Side-chain swaps in a nanobody against an ABM domain-containing protein

The target is an ABM domain-containing protein from Erysipelotrichales, or possibly one domain of it: MYIVLVKNKVNQSKKTEYMRDSQLFAEEMKEVAGCKDTYVLTSADYEDVIVNVEVWESKYVYEQYDGHVFLKYKEKLKSNFISNTIETYTL

The starting binder is a nanobody, numbered sequentially along its chain: QVQLVESGGGLVQPGRSLRLSCAASGYNLNIYNVAWYRQAPGKQRELVASIDMFDNINYADSVKGRFTISRDNGKNTVYLQMNSLKPEDTAVYYCNVDELEYWGQGTQVTVSS

Here is the predicted structure of the unmutated complex.
């Protein structure tokens, strides 16, 4: 399994709106072939950080994904987004 | 096969322009954070320009107003347009896709008077 953590720094005044859109994004991602599960996490330590977790069958399957769901939600998420870091893990 | 290929480097006179390309094959570059870095001999690699997955753009102060980063989603390519080149811009330029830890091989840019 291949795990992708997207740690998003968001505009704190818009955090509730970002959370709503991120949850909708994550639910739709579960329908993507080879995406086995998703989670939306709030940081225990930082009020302006929201983490999207994606669990993929493999790195190869993740790399072949065309980004259709992300592109659908991109403009909604962009308005509240500041920056991110991305970490990947194998299981 | 996943590949990341830089091109467009060369030898130019000061004040001239070059356009660097970072082309991807085997995956969709449009949904990743992409950055251009450069490294001159004996110096640390430095960030030049970045475009994130939401198309937010950042530039190093030394290139701001002269360089432009852009995406062409139809060609799966990220560009660095380098105008008003100076001798200080001489370096090997690297394209990086942060999420996948892919680096290109680098392309040499030489600006000589």
């Amino acid at each position: 399994m291949y795990i992708v953590l997207v740690k998003n720094k968001v505009n704190q005044s818009k955090k509730t709106e970002y959370m709503r859109d991120s949850q909708l994004f994550a639910e739709e991602m579960k329908e993507v072939a080879g995406c086995k599960d998703t989670y939306v996490l709030t940081s225990a330590d930082y009020e302006d950080v929201i983490v999207n977790v994606e669990v993929w069958e493999s790195k190869y399957v993740y790399e072949q994904y065309d980004g259709h769901v992300f592109l659908k939600y991109k403009e909604k998420l962009k308005s509240n987004f500041i920056s991110n870091t991305i970490e990947t893990y194998t299981l | 096969q996943v590949q990341l290929v830089e091109s467009g480097g060369g030898l130019v006179q000061p004040g001239r322009s070059l356009r660097l390309s970072c082309a991807a094959s085997g995956y969709n570059l449009n949904i990743y954070n992409v950055a251009w870095y450069r490294q001159a001999p004996g110096k640390q690699r430095e960030l030049v320009a970045s475009i994130d997955m939401f198309d937010n753009i950042n530039y190093a102060d030394s290139v701001k107003g002269r360089f432009t980063i852009s995406r062409d989603n139809g060609k799966n390519t990220v560009y660095l347009q380098m105008n008003s080149l100076k001798p200080e811009d001489t370096a090997v330029y690297y394209c990086n896709v942060d999420e996948l830890e892919y680096w290109g091989q680098g392309t040499q840019v030489t600006v000589s008077s």

All structures and outcomes described here are computed predictions, and none is an experimental measurement.

(1) The predicted outcome of p.Asn33Tyr with p.Asp52Thr is a large loss of binding. In the baseline, Asn33 of CDR1 hydrogen-bonds to Asn84 on a target strand, while Asp52 of CDR2 only grazes the target's Phe81. The variant cannot be placed reliably. A bulky ring may not fit where the small amide sits, but either swap could be responsible.

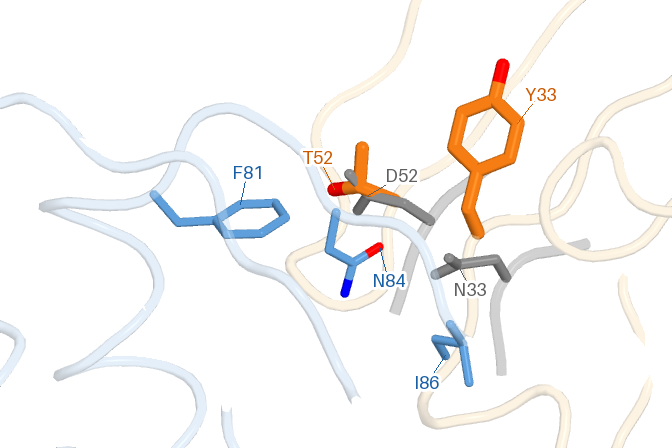
Swaps p.Asn33Tyr and p.Asp52Thr near target Phe81, Asn84 and Ile86, with old side chains in gray, new ones in orange and target residues in blue. Throughout, dashed lines are the polar contacts of just the one model drawn; only those that persist from model to model count as bonds in the text.

(2) As for p.Tyr32Val with p.Asp52Ile, the binder is predicted to end up binding far worse. Tyr32 in CDR1 rests against the target's helical Tyr62, and the variant has no dependable bound position. Valine may be too short to preserve that contact, although putting a branched hydrophobe in place of Asp52 could also be the cause.

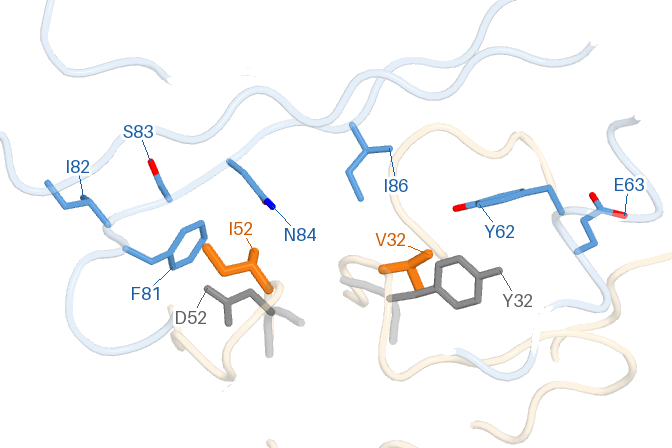
Swaps p.Tyr32Val and p.Asp52Ile, with target residues including Tyr62, Glu63, Phe81 and Asn84.

(3) The p.Leu100Lys variant, built from the baseline, is modelled as neither stronger nor weaker toward the target. Leu100 in CDR3 lies against target Tyr62 and Glu63, whereas lysine finds no lasting partner. The binder's Tyr102 also loses its packing against Glu63, while its Tyr32 gains a hydrogen bond to Tyr62. The leucine contacts appear dispensable or easily offset.

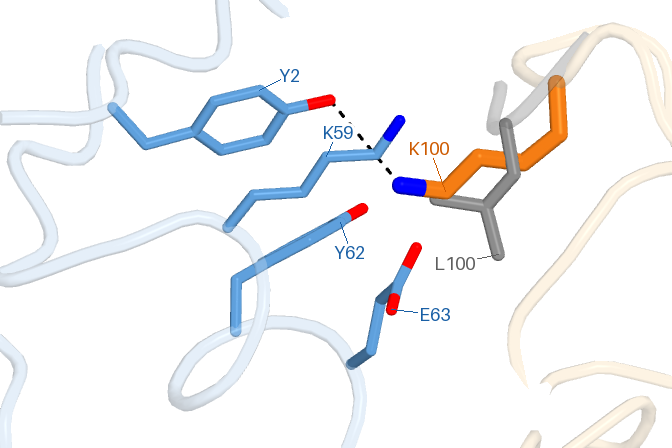
Swap p.Leu100Lys beside target Tyr2, Lys59, Tyr62 and Glu63.

(4) When it comes to p.Asn56Asp, predicted binding stays about where it was. Both side chains at this CDR2 position merely brush target Lys78, Phe81 and Ile82, so the added negative charge finds no salt bridge. Elsewhere, binder Asn33 and Asp98 meet target Ile86, and Glu99 forms a backbone hydrogen bond with target Tyr2, without evident benefit.

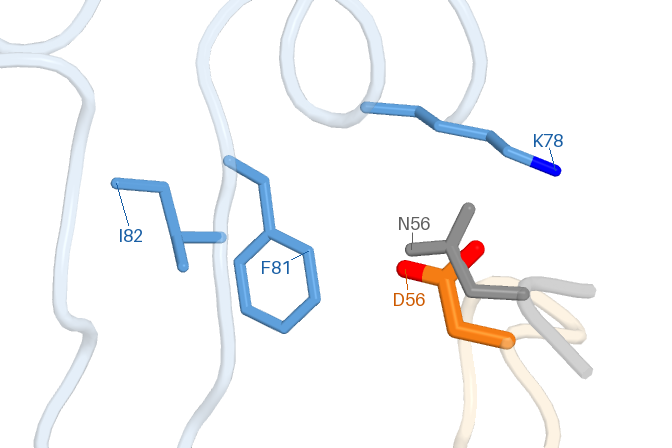
Swap p.Asn56Asp near target Lys78, Phe81 and Ile82.

(5) Binding after p.Phe54Val is predicted to be much weaker. Phe54 in CDR2 nestles among target Phe70, Lys74, Leu77, Lys78 and Phe81, and makes a backbone hydrogen bond with Lys78. Aromatic rings, a leucine and the aliphatic stems of lysines together offer a largely nonpolar pocket. Valine is hydrophobic but probably too small to fill it, and no reliable complex emerges.

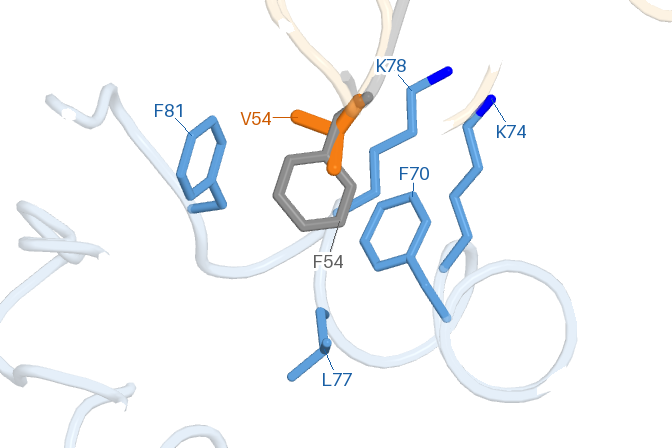
Swap p.Phe54Val among target Phe70, Lys74, Leu77, Lys78 and Phe81.

(6) The computed outcome of p.Phe54Asn with p.Asp55Ser is a large loss of binding. The pair removes both the ring from the pocket and the carboxylate through which neighbouring Asp55 forms a salt bridge with target Lys74. The variant's placement is uncertain, and this comparison alone cannot divide the loss between the swaps.

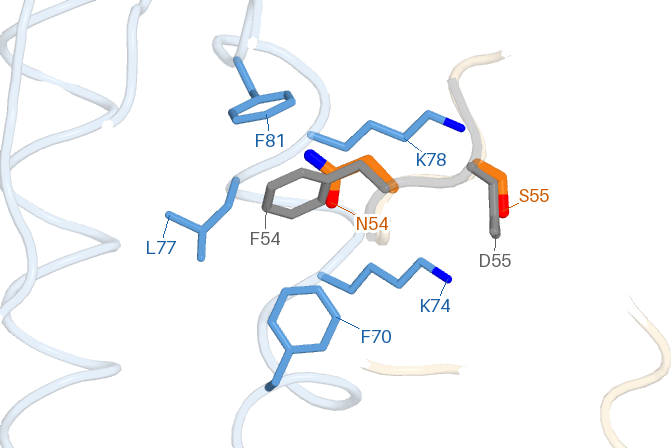
Swaps p.Phe54Asn and p.Asp55Ser, laid onto the baseline pose, with target Phe70, Lys74, Leu77, Lys78 and Phe81.

(7) As for p.Phe54Asn alone, the binder is expected to bind far worse. Asp55 is retained, yet there is still no trustworthy bound arrangement. This swap is therefore enough to account for the preceding result, presumably because a short polar amide cannot replace the ring's broad nonpolar surface.

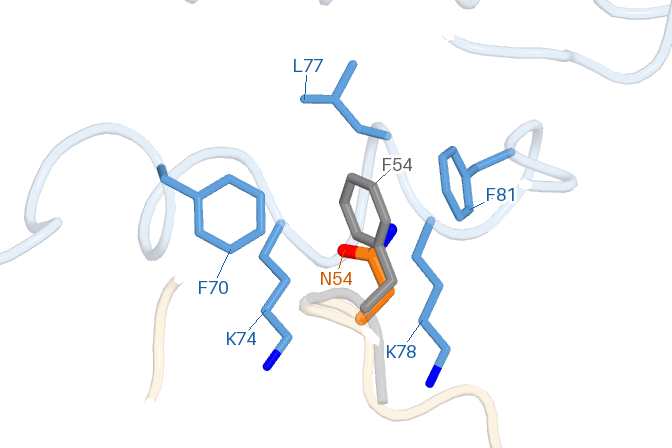
Swap p.Phe54Asn, laid onto the baseline pose, with target Phe70, Lys74, Leu77, Lys78 and Phe81.

(8) The p.Asn33Lys variant is, by prediction, a weaker binder than the baseline. Lysine exchanges the original hydrogen bond to target Asn84 for one to that residue's backbone, and leans against Ile86. Binder Glu99 gains contacts with target Tyr2 and Tyr62, and Leu100 a backbone hydrogen bond with Lys59. These additions do not explain the decline; a compact, neutral amide may simply suit this strand better than a long, charged chain.

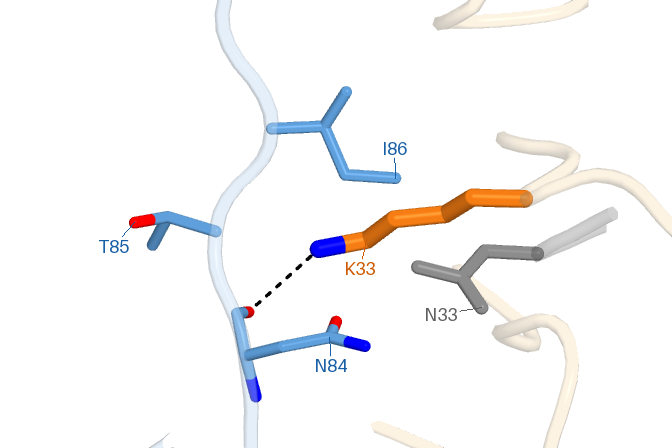
Swap p.Asn33Lys beside target Asn84, Thr85 and Ile86.

(9) With p.Phe54Gly and p.Asn56Val, modelled binding gets far worse. Glycine leaves no side chain for the pocket between target Phe70 and Phe81, and the binder cannot be positioned with confidence. Since Asn56 is peripheral and other small replacements of Phe54 fare as badly, the missing ring is the likelier cause, though neither swap is isolated.

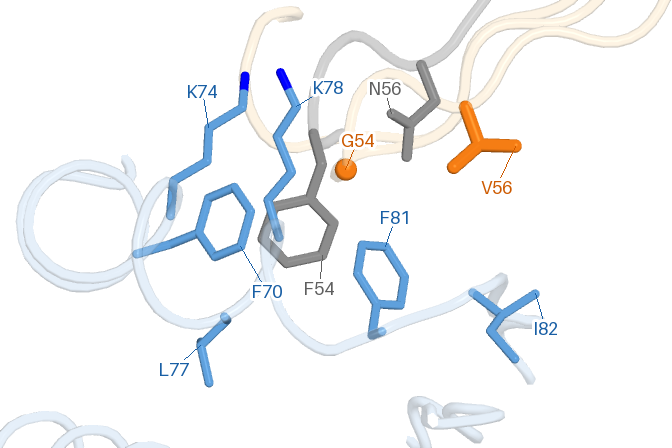
Swaps p.Phe54Gly and p.Asn56Val, with target Phe70, Lys74, Leu77, Lys78, Phe81 and Ile82.

(10) Binding after p.Tyr27Gly with p.Leu100Tyr is computed to be about the same. Position 27 in CDR1 has only marginal contact with target Glu63, whether tyrosine or glycine, and the binder's new Tyr100 covers Tyr62 and Glu63 as leucine did. Unless the effects cancel, neither the lost ring nor the added one matters much.

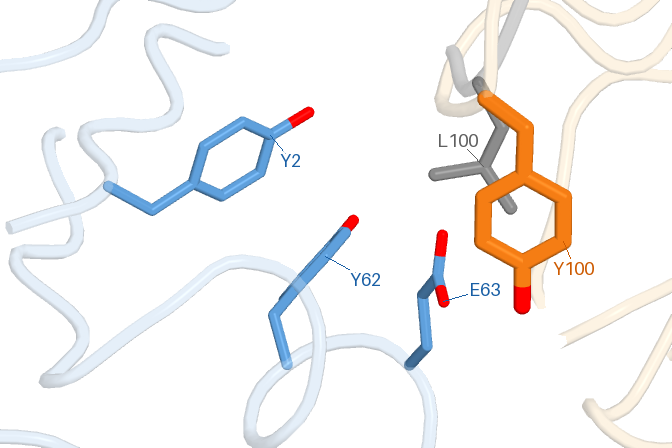
Swap p.Leu100Tyr beside target Tyr2, Tyr62 and Glu63.

(11) The predicted outcome of p.Tyr27Leu is a gain in binding. Where tyrosine only skims the target's helical Glu63, leucine settles against it. Even a charged residue presents nonpolar carbons, and a branched aliphatic chain may fit these better than a flat ring does. This variant becomes the baseline.

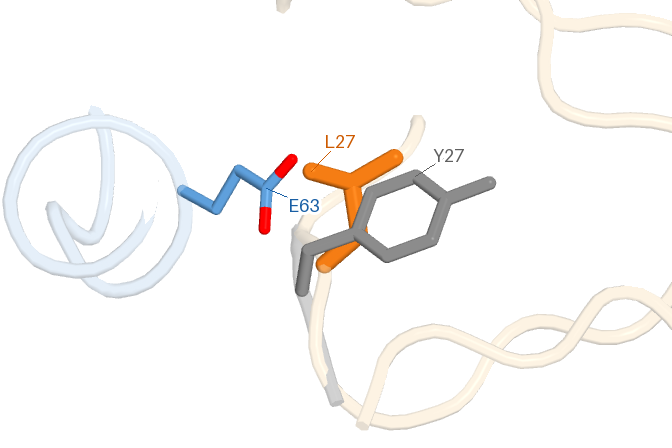
Swap p.Tyr27Leu next to target Glu63.

(12) As for p.Phe54Leu, the binder ends up with weaker predicted binding. Leucine keeps contact with target Phe70, Lys74, Leu77 and Phe81, but loses both the packing and the backbone hydrogen bond with Lys78. New contacts from binder Ile31 to Tyr65 and Asp52 to Phe81, and a salt bridge from Asp55 to Lys78, do not compensate. The loss is milder than with valine, suggesting that leucine partly fills a pocket better suited to a ring.

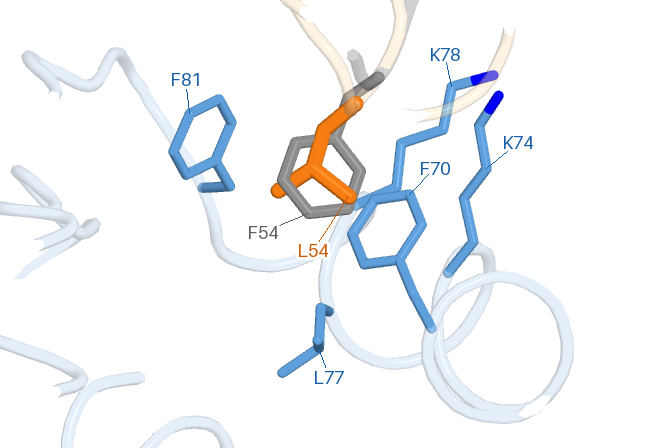
Swap p.Phe54Leu among target Phe70, Lys74, Leu77, Lys78 and Phe81.

(13) The p.Leu100Lys variant, now built on the Leu27 baseline, is modelled as neither stronger nor weaker. Leucine's contact with target Tyr62 disappears, and lysine again makes no persistent contact. Binder Glu101 gains a salt bridge with target Lys59 while Glu99 leaves Ile86, so CDR3 seems to trade one interaction for another.

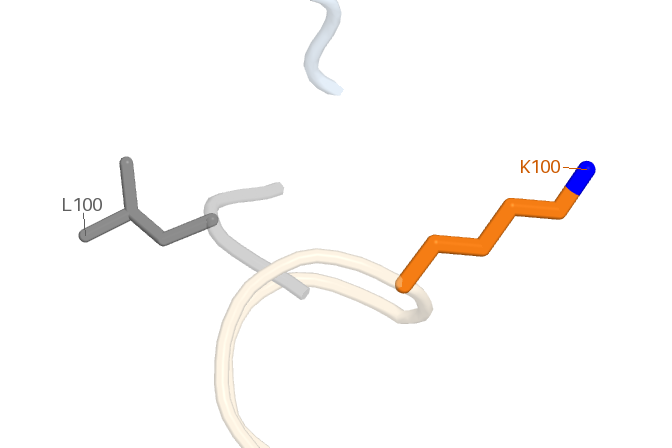
Swap p.Leu100Lys, with the old binder laid onto the new pose and no target residue near enough to draw.

(14) When it comes to p.Gly26Val, predicted binding gets better. Gly26 in CDR1 makes a backbone hydrogen bond with target Gln64; valine instead presses against Glu63, alongside the binder's Leu27. The added nonpolar surface against this helix plausibly outweighs the lost bond. The swap is carried forward into the baseline.

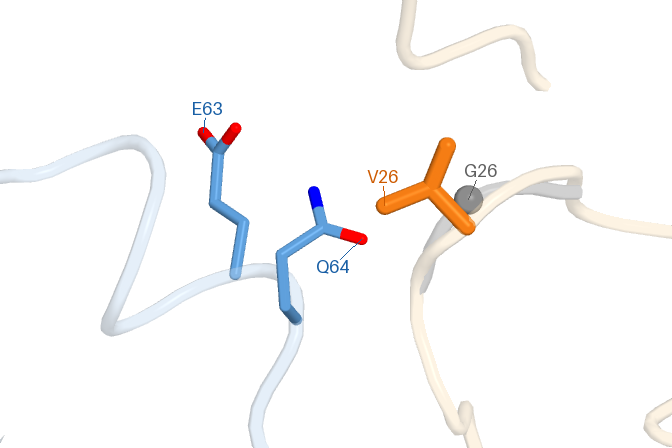
Swap p.Gly26Val beside target Glu63 and Gln64.

(15) Binding after p.Leu27Phe with p.Asp55Asn is expected to be much weaker. Neutral Asn55 cannot keep the salt bridge to target Lys74 and scarcely reaches it. Phe27 still meets target Glu63, but the binder's Val26 no longer does. Gains by binder Glu99 at Tyr2 and Tyr62, and by Leu100 at Lys59, do not offset this. Both the lost charge and crowding by the ring are plausible causes, and they cannot be separated here.

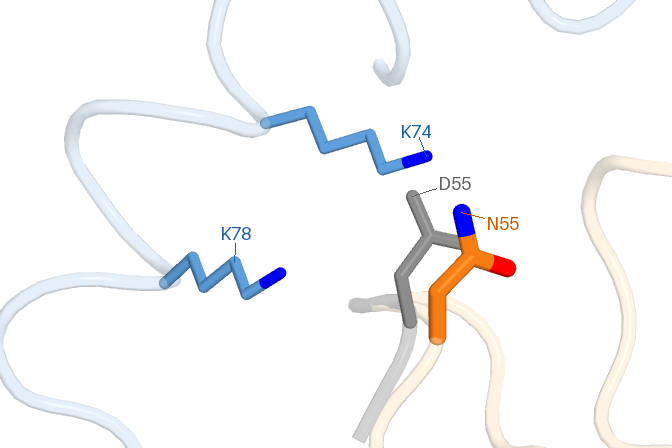
Swap p.Asp55Asn near target Lys74 and Lys78.

(16) The computed outcome of p.Asp52Ser is no real change in binding. Serine, like aspartate, sits at the fringe of target Phe81, and the binder's Asn56 comes to rest against that ring. Position 52 apparently needs no negative charge, although this does not show that it tolerates the branched threonine or isoleucine tried earlier.

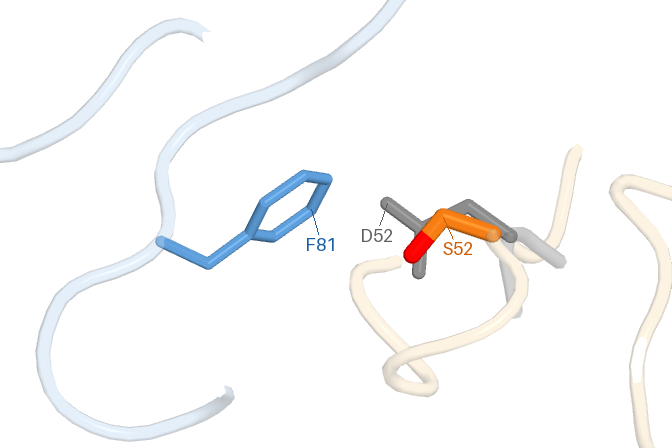
Swap p.Asp52Ser near target Phe81.

(17) As for p.Tyr32Arg with p.Leu100Lys, the binder is predicted to end up binding better. Arg32 preserves the packing against target Tyr62 and adds a hydrogen bond to it, combining a long stem with a polar tip. Lys100 gives up leucine's contact with Tyr62 and reaches Thr88 on a target strand. Binder Val2 meets Glu63, Asp98 replaces Glu99 against Ile86, and Glu101 forms a salt bridge with Lys59. The lysine swap alone is neutral on earlier baselines, which points to arginine or the combination, but arginine is never tested alone. Both swaps enter the baseline.

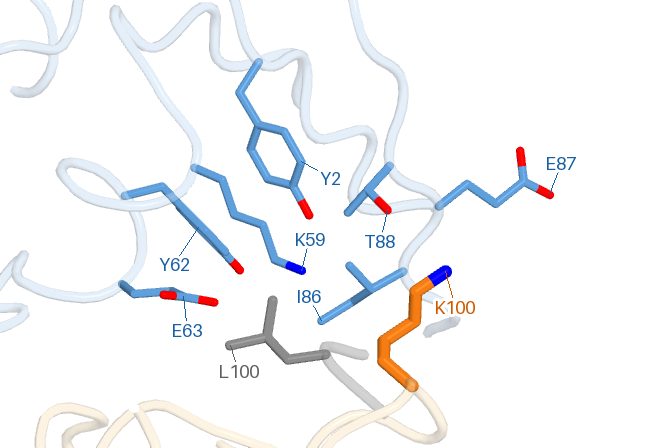
Swap p.Leu100Lys, with target residues including Lys59, Tyr62, Glu63, Ile86 and Thr88.

(18) The p.Phe54Tyr variant is modelled as neither stronger nor weaker than the baseline. Tyrosine reproduces the contacts with target Phe70, Lys74, Leu77, Lys78 and Phe81, including the backbone hydrogen bond with Lys78. The ring appears to be what matters, with the hydroxyl tolerated but adding nothing evident, and Phe54 stays.

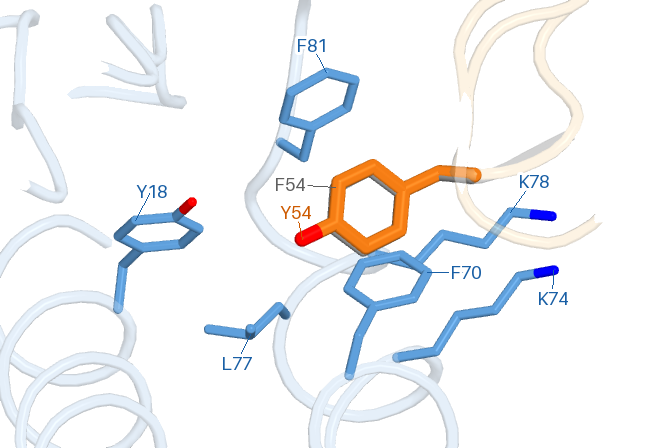
Swap p.Phe54Tyr among target Tyr18, Phe70, Lys74, Leu77, Lys78 and Phe81.

The best design overall is variant 17, which carries p.Gly26Val, p.Tyr27Leu, p.Tyr32Arg and p.Leu100Lys. It is predicted to bind far better than the starting nanobody, with a confidently modelled interface.

Its sequence is: QVQLVESGGGLVQPGRSLRLSCAASVLNLNIRNVAWYRQAPGKQRELVASIDMFDNINYADSVKGRFTISRDNGKNTVYLQMNSLKPEDTAVYYCNVDEKEYWGQGTQVTVSS

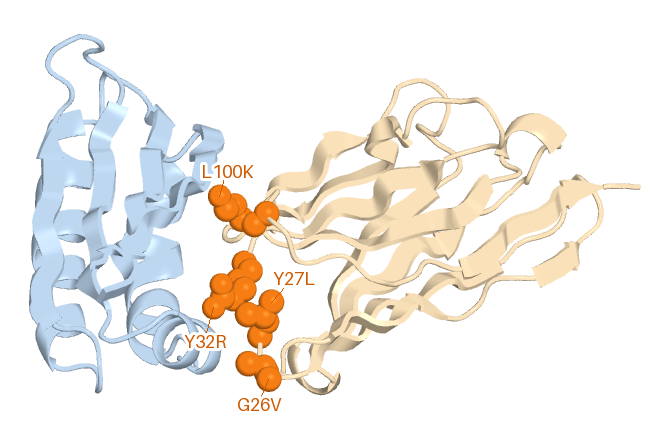
The whole final complex, with the target in pale blue, the binder in pale orange and side chains that differ from the start as orange spheres.

Against this target, the predictions favor above all an aromatic ring, phenylalanine or tyrosine, at binder position 54, filling the pocket of target Phe70, Lys74, Leu77, Lys78 and Phe81. They favor aliphatic side chains, Val26 and Leu27, against the target helix at Glu63 and Gln64, and compact Asn33 opposite target Asn84. With less certainty, because these positions change only in paired swaps, they favor an acidic residue at 55 facing target Lys74 and a long hydrogen-bonding side chain at 32 against target Tyr62, here Arg32 accompanied by Lys100. Binder Asn28, Ile31, Met53 and Tyr102 keep their target contacts from the start to the final design, but are untested.

Position 100 accepts varied side chains, and positions 52 and 56 accept the small polar alternatives serine and aspartate, respectively. The predictions argue against small or polar residues at 54, and even against leucine there, as well as against lysine at 33. They also advise caution with the pairs Tyr33 and Thr52, Val32 and Ile52, and Phe27 and Asn55.